# Minibinder design against a DUF937 domain-containing protein from Mesonia

Target sequence: MLDSILGSLKDQVAGKLETEAGVDSSNVGGVMDVVKSVAMDKIGGEMLGGGLSSVMNLFSGKSNSTAADSLQTSLTTGVVNGLIEKMGFSKEKSSTVTNIVVPVLINLISKKNDETAEDDASPLKSLFGSAAASGLGDKLGGFFN

Starting binder: QSLAEVRRLIERDRREFQRAQRELYHDLMRRMARRSDSGDGDASDEDFSDFIDYVIAFNVIMRHALRKHEELLREAAR

The predicted pose of the binder on its target:
């Protein structure tokens, strides 16, 4: 199994979470769980709402458009609220944690995006290898002509 | 190829993208729901990895389509 984005995130931020935000090592897993859930909700919702271009821009390594800024704000607000609700952190502690974690998460996803060639359908194939996914692959294959 | 023909192609591609994106998202959610039968309701690391693959796949496809569409528009404008 390849190293996950989430595992890399944890490795990069755990020390800062302890030293800068006072997050005990036993609570880092809970922080990762909140970040994971919020990211799926906010990014997934944006993609379903027709905002794929905003998602592309956010993970491009380039300056954010207004829409990508709004998505990032939605993500940071969601993580702050999730940390308050699920971990019992103060607003100040939750903001500090969020400011450490979210930029690193965005960078890690951007790196994975940059590592994937524009003509590489491997992520799609690995995700949907069934006959149903094969039918969707044929529909999308016209773009790779 | 006329500009009108290129615009129709771009709009068709956009509609096909949106349809495919929604279908794959729903397939992903169904897979995640089956995995969480024994779970605590929180998304697993595997669920998150699958979600990131979905995001990357559509970023890649969109980048390719935008380049194709820009070329077609440029050629039609000559």

All structures and outcomes here reflect a model's prediction of the interface; none was measured in a laboratory.

## 1. A20->V/I61->L

Predicted binding improved. On the binder's first helix, A20 had touched only target L140, whereas the larger valine also reached L136 and K139. On the second helix, leucine at 61 kept target F144 and exchanged F143 for L124. A closer fit to this largely nonpolar surface may explain the gain, though neither mutation was tested alone. This mutant became the working design.

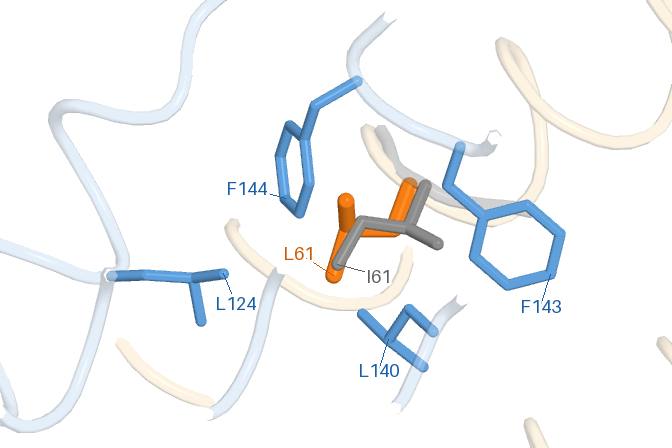
I61->L beside target L124, L140, F143 and F144, with the old side chain in gray, the new one in orange and target residues in blue. Each close-up shows one of several predicted models, with close polar atoms joined by dashes; the text counts only contacts that most of the models share.

## 2. Q21->N/F48->W/F58->L

This mutant was predicted to bind worse and was dropped. Asparagine preserved Q21's hydrogen bond to the backbone of target M47, and leucine at 58 added M47 to its contact with L52. Tryptophan kept F48's partners, target L6, K36 and M40, and added A39 and L105. Nearby, however, binder A43 lost its hold on K36 and M40, so the bulkier ring may have disturbed its surroundings.

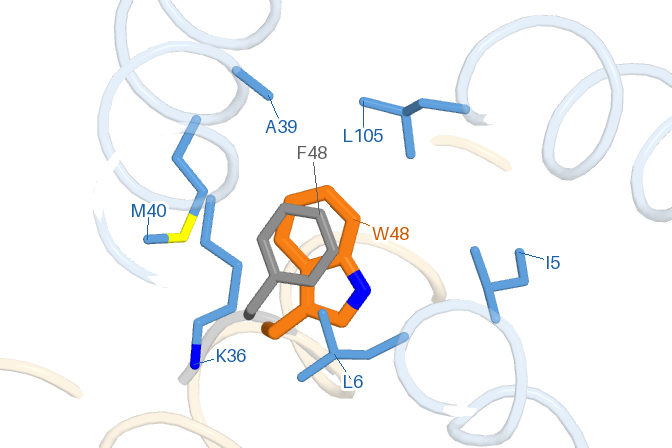
F48->W among target I5, L6, K36, A39, M40 and L105.

## 3. D45->N/D50->S/R63->L/A65->S

Predicted binding was essentially unchanged, and the working design stayed. Asparagine gave up D45's salt bridge with target K36, while the serines at 50 and 65 lost most or all contact with L127 and F143, respectively. Leucine at 63 still lay against target M56 but could not make arginine's hydrogen bonds to the N113 and T116 backbones. These interactions appeared dispensable, unless new packing by binder M29 and F48 offset their loss.

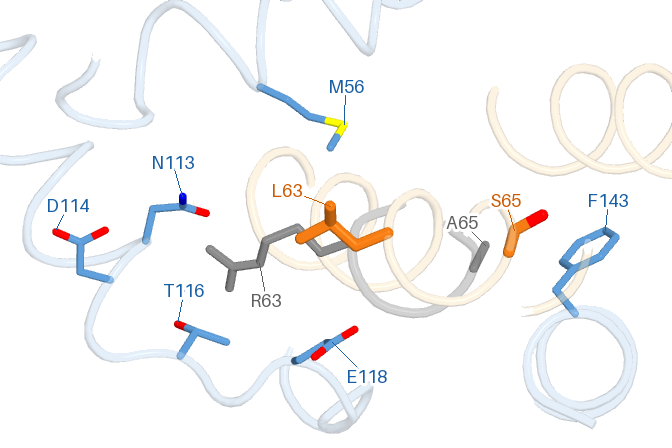
R63->L and A65->S with target M56, N113, T116, E118 and F143.

## 4. R19->G/Q21->M/R22->Q/A57->M

Together these mutations were expected to hurt binding, and none was kept. Binder R19 had only grazed target K139, and glutamine at 22 retained arginine's contacts with L48. Methionine at 21 lost the hydrogen bond to the target's M47 backbone. Methionine at 57 added target L127 to P123 and L124, but binder L61 lost L124. Crowding, the missing hydrogen bond or a helix loosened by glycine could each have contributed.

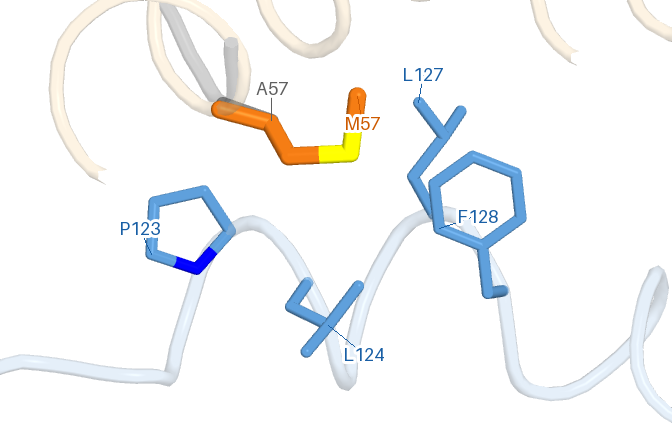
A57->M near target P123, L124, L127 and F128.

## 5. R22->S/R63->L/R67->I

Predicted binding was reduced, so the working design stood. Serine at 22 lost the backbone hydrogen bond and most of the packing with target L48. Leucine at 63 again gave up the bonds to target N113 and T116, and isoleucine at 67 removed a salt bridge with E118. Since R63->L had been tolerated in mutant 3, the other mutations were likelier causes, or perhaps the removal of both arginines beside an acidic loop residue.

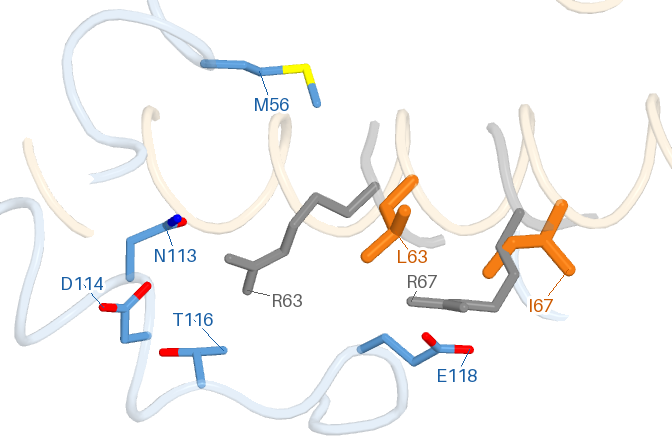
R63->L and R67->I near target M56, N113, T116 and E118.

## 6. S44->E/V55->F/V60->A/R67->V

The model predicted weaker binding, and the mutant was set aside. Glutamate at 44 formed a salt bridge with target K36 but sat near the like charge of D33. Phenylalanine at binder position 55 extended beyond target M47 and F59 to the target's V55 and I109. Alanine at 60 lost target T116, and valine at 67 lost the E118 salt bridge. As in mutant 5, a weaker hold on that loop may have mattered.

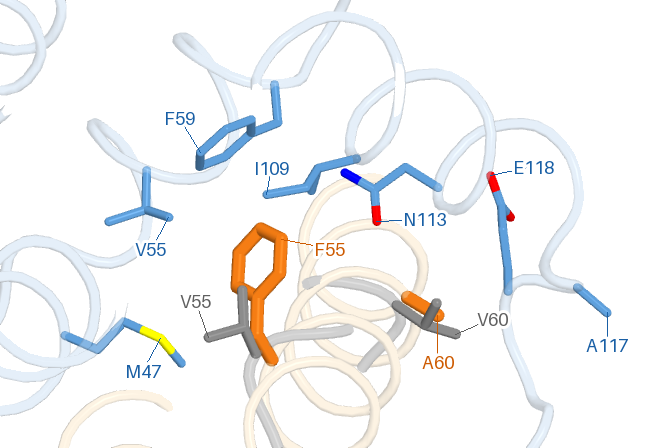
V55->F and V60->A with target M47, V55, F59, I109 and E118.

## 7. R22->E/D45->E/I56->F

This combination was expected to enhance affinity and became the working design. Phenylalanine at 56 kept isoleucine's contacts with target K112 and N113 and traded T116 for the nonpolar M56 and I109, plausible partners for an aromatic ring. The glutamates at 22 and 45 still packed against target L48 and L6, but lost the L48 backbone hydrogen bond and the K36 salt bridge. Binder S44 and D47 engaged K36 instead. The new ring was a likely contributor, although it was never isolated.

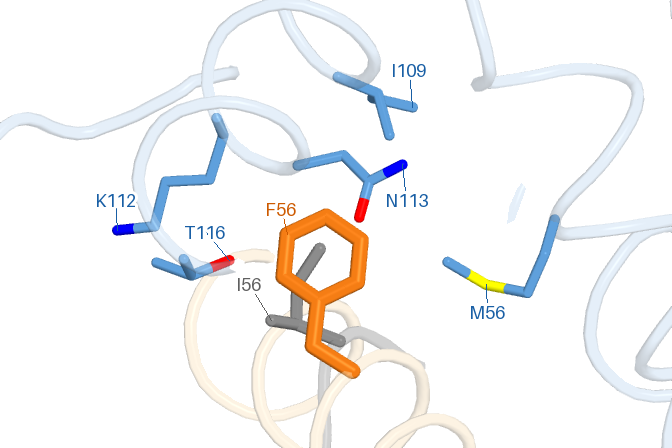
I56->F among target M56, I109, K112, N113 and T116.

## 8. V20->L/S44->P/D53->T

These mutations made little difference to predicted binding and were not adopted. Leucine at 20 kept target K139 and swapped L140 for F143. Proline removed S44's hydrogen bonds to target D33 and K36, while threonine at 53 replaced a faint contact with K112 by packing on P123. The S44 bonds therefore seemed nonessential.

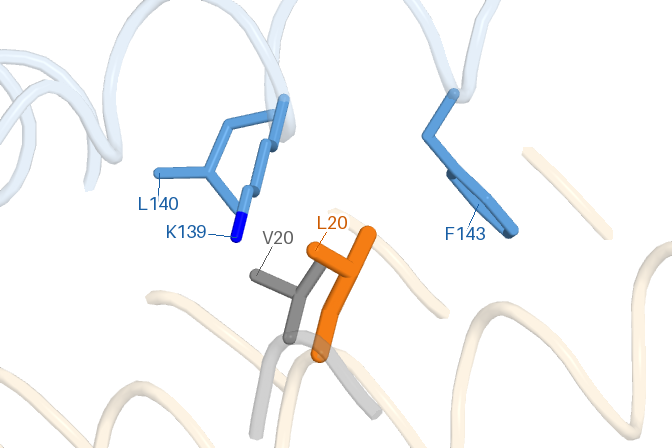
V20->L beside target K139, L140 and F143.

## 9. M29->L/F51->M

Predicted binding fell sharply, and both mutations were discarded. Neither residue at binder position 29 contacted the target steadily. F51 had covered target M40, I43 and G44, and methionine kept only the latter two; binder S44 also lost its hydrogen bonds. Glycine leaves a shallow patch on a helix, which a flat ring probably covers better than a flexible chain does. That made F51->M the stronger suspect.

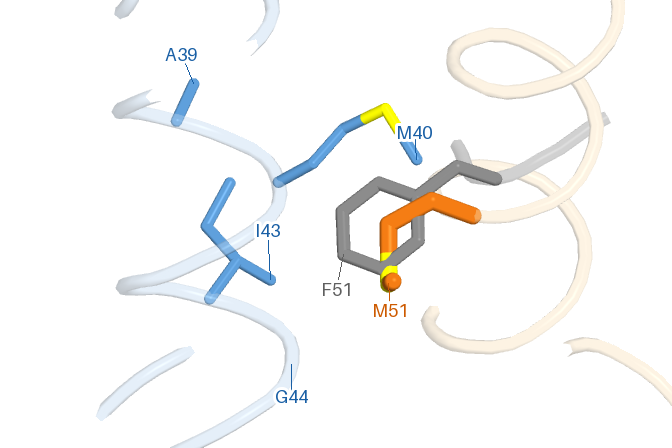
F51->M against target A39, M40, I43 and G44.

## 10. V20->A/S49->A/F51->Y

This mutant was predicted to bind far worse, leaving the working design in place. Alanine at 20 touched target L136 instead of K139 and L140, and alanine at 49 lost only a marginal contact with S4. Tyrosine retained F51's packing on target M40, I43 and G44 and added a hydrogen bond to the G44 backbone. The contacts did not readily explain so large a drop. Burying a hydroxyl may have been costly, and reversing the earlier A20->V may have added to it.

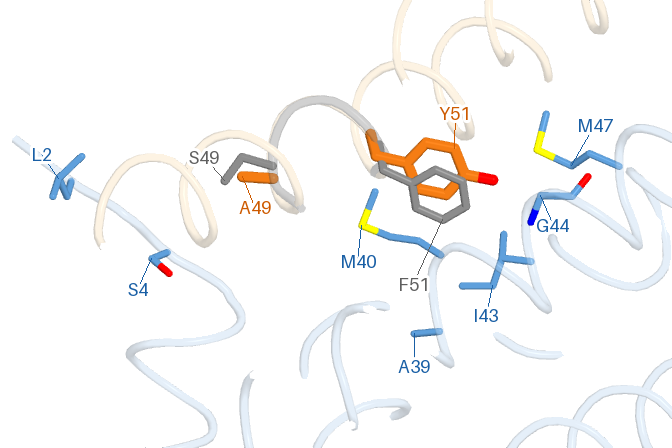
F51->Y and S49->A with target S4, M40, I43, G44 and M47.

## 11. E16->W/Y25->M/N59->W

A large reduction in affinity was predicted, and nothing was carried forward. Both tryptophans widened their contacts: at 16 from target F143 to include K139 and L140, and at 59 from M56 to include N113. Methionine at 25 kept target L48 but lost tyrosine's contact with G44. Uncovering that glycine, or forcing large rings into the interface, could have outweighed the added packing.

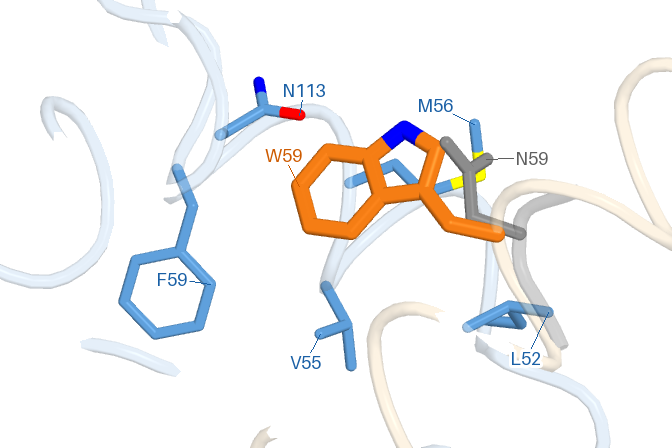
N59->W near target L52, V55, M56, F59 and N113.

## 12. E16->D/L28->Q/S49->E/F58->M

Predicted binding improved, making this the new working design. Aspartate at 16 kept target F143 and added a salt bridge with K139. Where S49 had only brushed target S4, glutamate packed against S4 and I5, hydrogen-bonded to the I5 backbone and paired with K112. Methionine at 58 settled against target M47 and L127, replacing phenylalanine's loose contacts. Position 28 made no steady contact either way. Charge pairing and a more adaptable nonpolar side chain could both have helped.

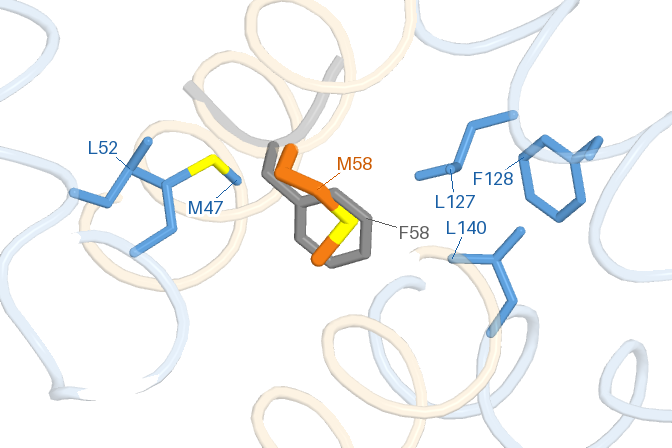
F58->M among target M47, L52, L127, F128 and L140.

## 13. D13->E/D27->E/R31->Q

The mutant was predicted to bind about as well as the working design, which was retained. Glutamate at 13 lay against target F143 just as aspartate had. Lengthening binder D27 cost its hydrogen bond to target S134, and position 31 had no stable partner before or after. These positions on the first helix appeared tolerant of modest polar changes.

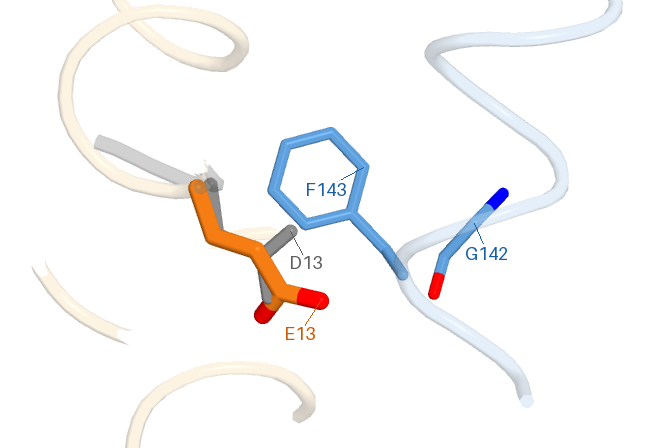
D13->E beside target G142 and F143.

## 14. F48->L/F51->T/L61->F

Predicted binding was greatly reduced, and the mutant was rejected. The model could not place it reliably on the target, so its new contacts were unknown. Binder F48 had nestled among target I5, L6, K36, A39, M40, L105 and I109, with F51 alongside on M40, I43 and G44. L61 had met L127, L140, F143 and F144. Shrinking both neighboring aromatics probably removed a main anchor, though added bulk at 61 may also have interfered.

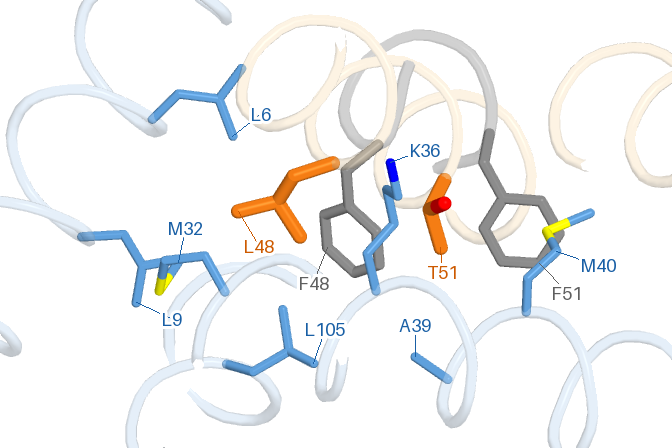
F48->L and F51->T with target L6, K36, A39, M40 and L105.

## 15. R19->I/Q21->A/E23->D/V55->E

These mutations were expected to hurt binding severely and were not kept. Isoleucine at 19 removed a like-charge pairing with target K139, and aspartate at 23 still touched L136. Alanine erased Q21's hydrogen bond to the target's M47 backbone and most of its packing. Binder V55 had rested on M47; glutamate there put a charge among target M47, V55 and F59 without a salt bridge. Burying that charge was a plausible cause, alongside the loss of Q21.

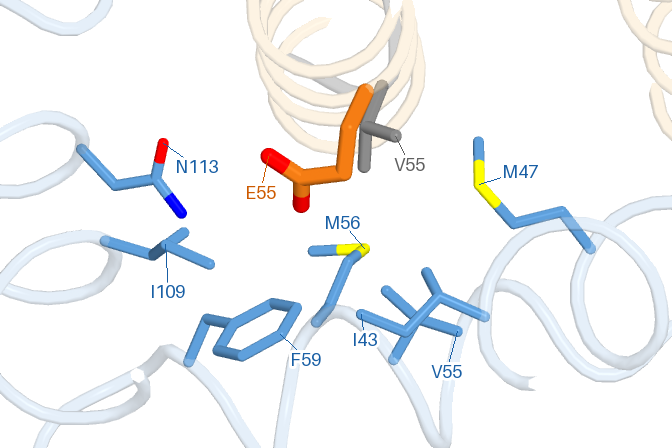
V55->E among target I43, M47, V55, M56 and F59.

## 16. D16->E/L24->S

Predicted binding held roughly steady, so the working design did not change. Glutamate at 16 kept target F143 but lost the K139 salt bridge, which binder E23 took over. Serine gave up most of L24's packing on target L127, S130 and L136. This patch apparently contributed little, and K139 could accept more than one acidic partner.

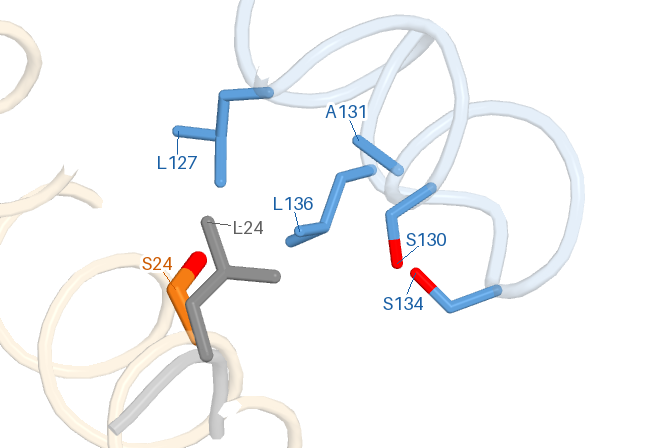
L24->S near target L127, S130, S134 and L136.

## 17. Y25->S/M58->F

Much weaker binding was predicted, and the mutant was dropped. Serine at 25 kept target L48 but lost G44, as methionine had in mutant 11. Phenylalanine at 58 retained target L127 and lost M47. Earlier working designs had carried F58, so losing the tyrosine was the likelier cause, although the reversion may have shared the blame.

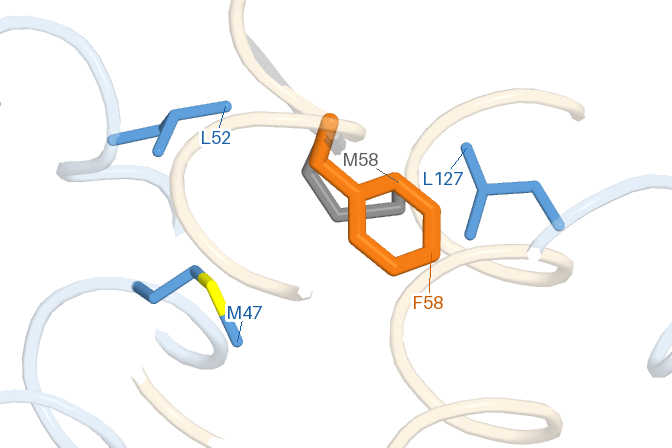
M58->F beside target M47, L52 and L127.

## The final design

Mutant 12 was the best overall, with a confidently modelled interface and far better predicted binding than the starting binder. It carried E16->D/A20->V/R22->E/L28->Q/D45->E/S49->E/I56->F/F58->M/I61->L, accumulated from mutants 1, 7 and 12.

Final binder: QSLAEVRRLIERDRRDFQRVQEELYHDQMRRMARRSDSGDGDASEEDFEDFIDYVFAMNVLMRHALRKHEELLREAAR

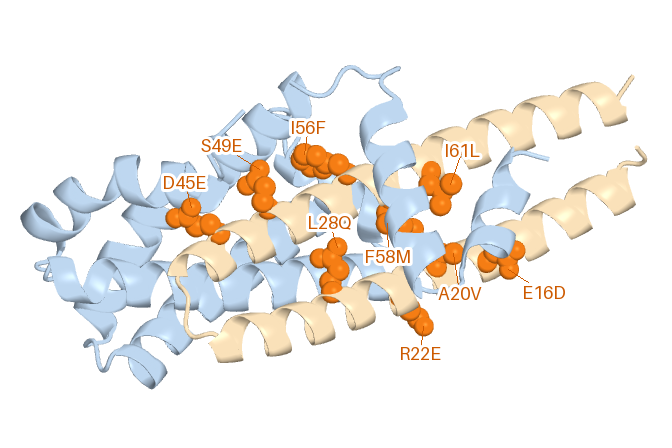
The whole final complex, with the target in pale blue, the binder in pale orange and side chains that differ from the start as orange spheres.

## What this target wants from a binder

Because mutations always came in groups, preferences at single positions are inferences. The predictions most clearly favor aromatic cover of the target helix running from K36 to L48: binder F48 reaching from K36 and M40 to L6 and I109, F51 over M40, I43 and G44, and Y25 over G44 and L48. Every mutant that replaced one of these was predicted to bind worse, even with another aromatic at 48 or 51. The same held for binder Q21, which hydrogen-bonded to the M47 backbone.

Along the binder's second helix, the predictions favor a small nonpolar residue at 55 against target M47, phenylalanine at 56 against M56 and I109, methionine at 58 between M47 and L127, and leucine at 61 against L140, F143 and F144. Around this core they favor acidic residues near target K112 and K139, as at binder positions 49 and 16, and arginine at 63 or 67 near E118. Binder positions 13, 24, 27, 31, 50, 53 and 65 appeared more forgiving.

The predictions argue against shrinking the aromatic anchors, burying a charge at binder position 55, or adding bulk merely to touch more of the target. Tryptophan and extra hydrogen bonds repeatedly appeared in mutants expected to bind worse.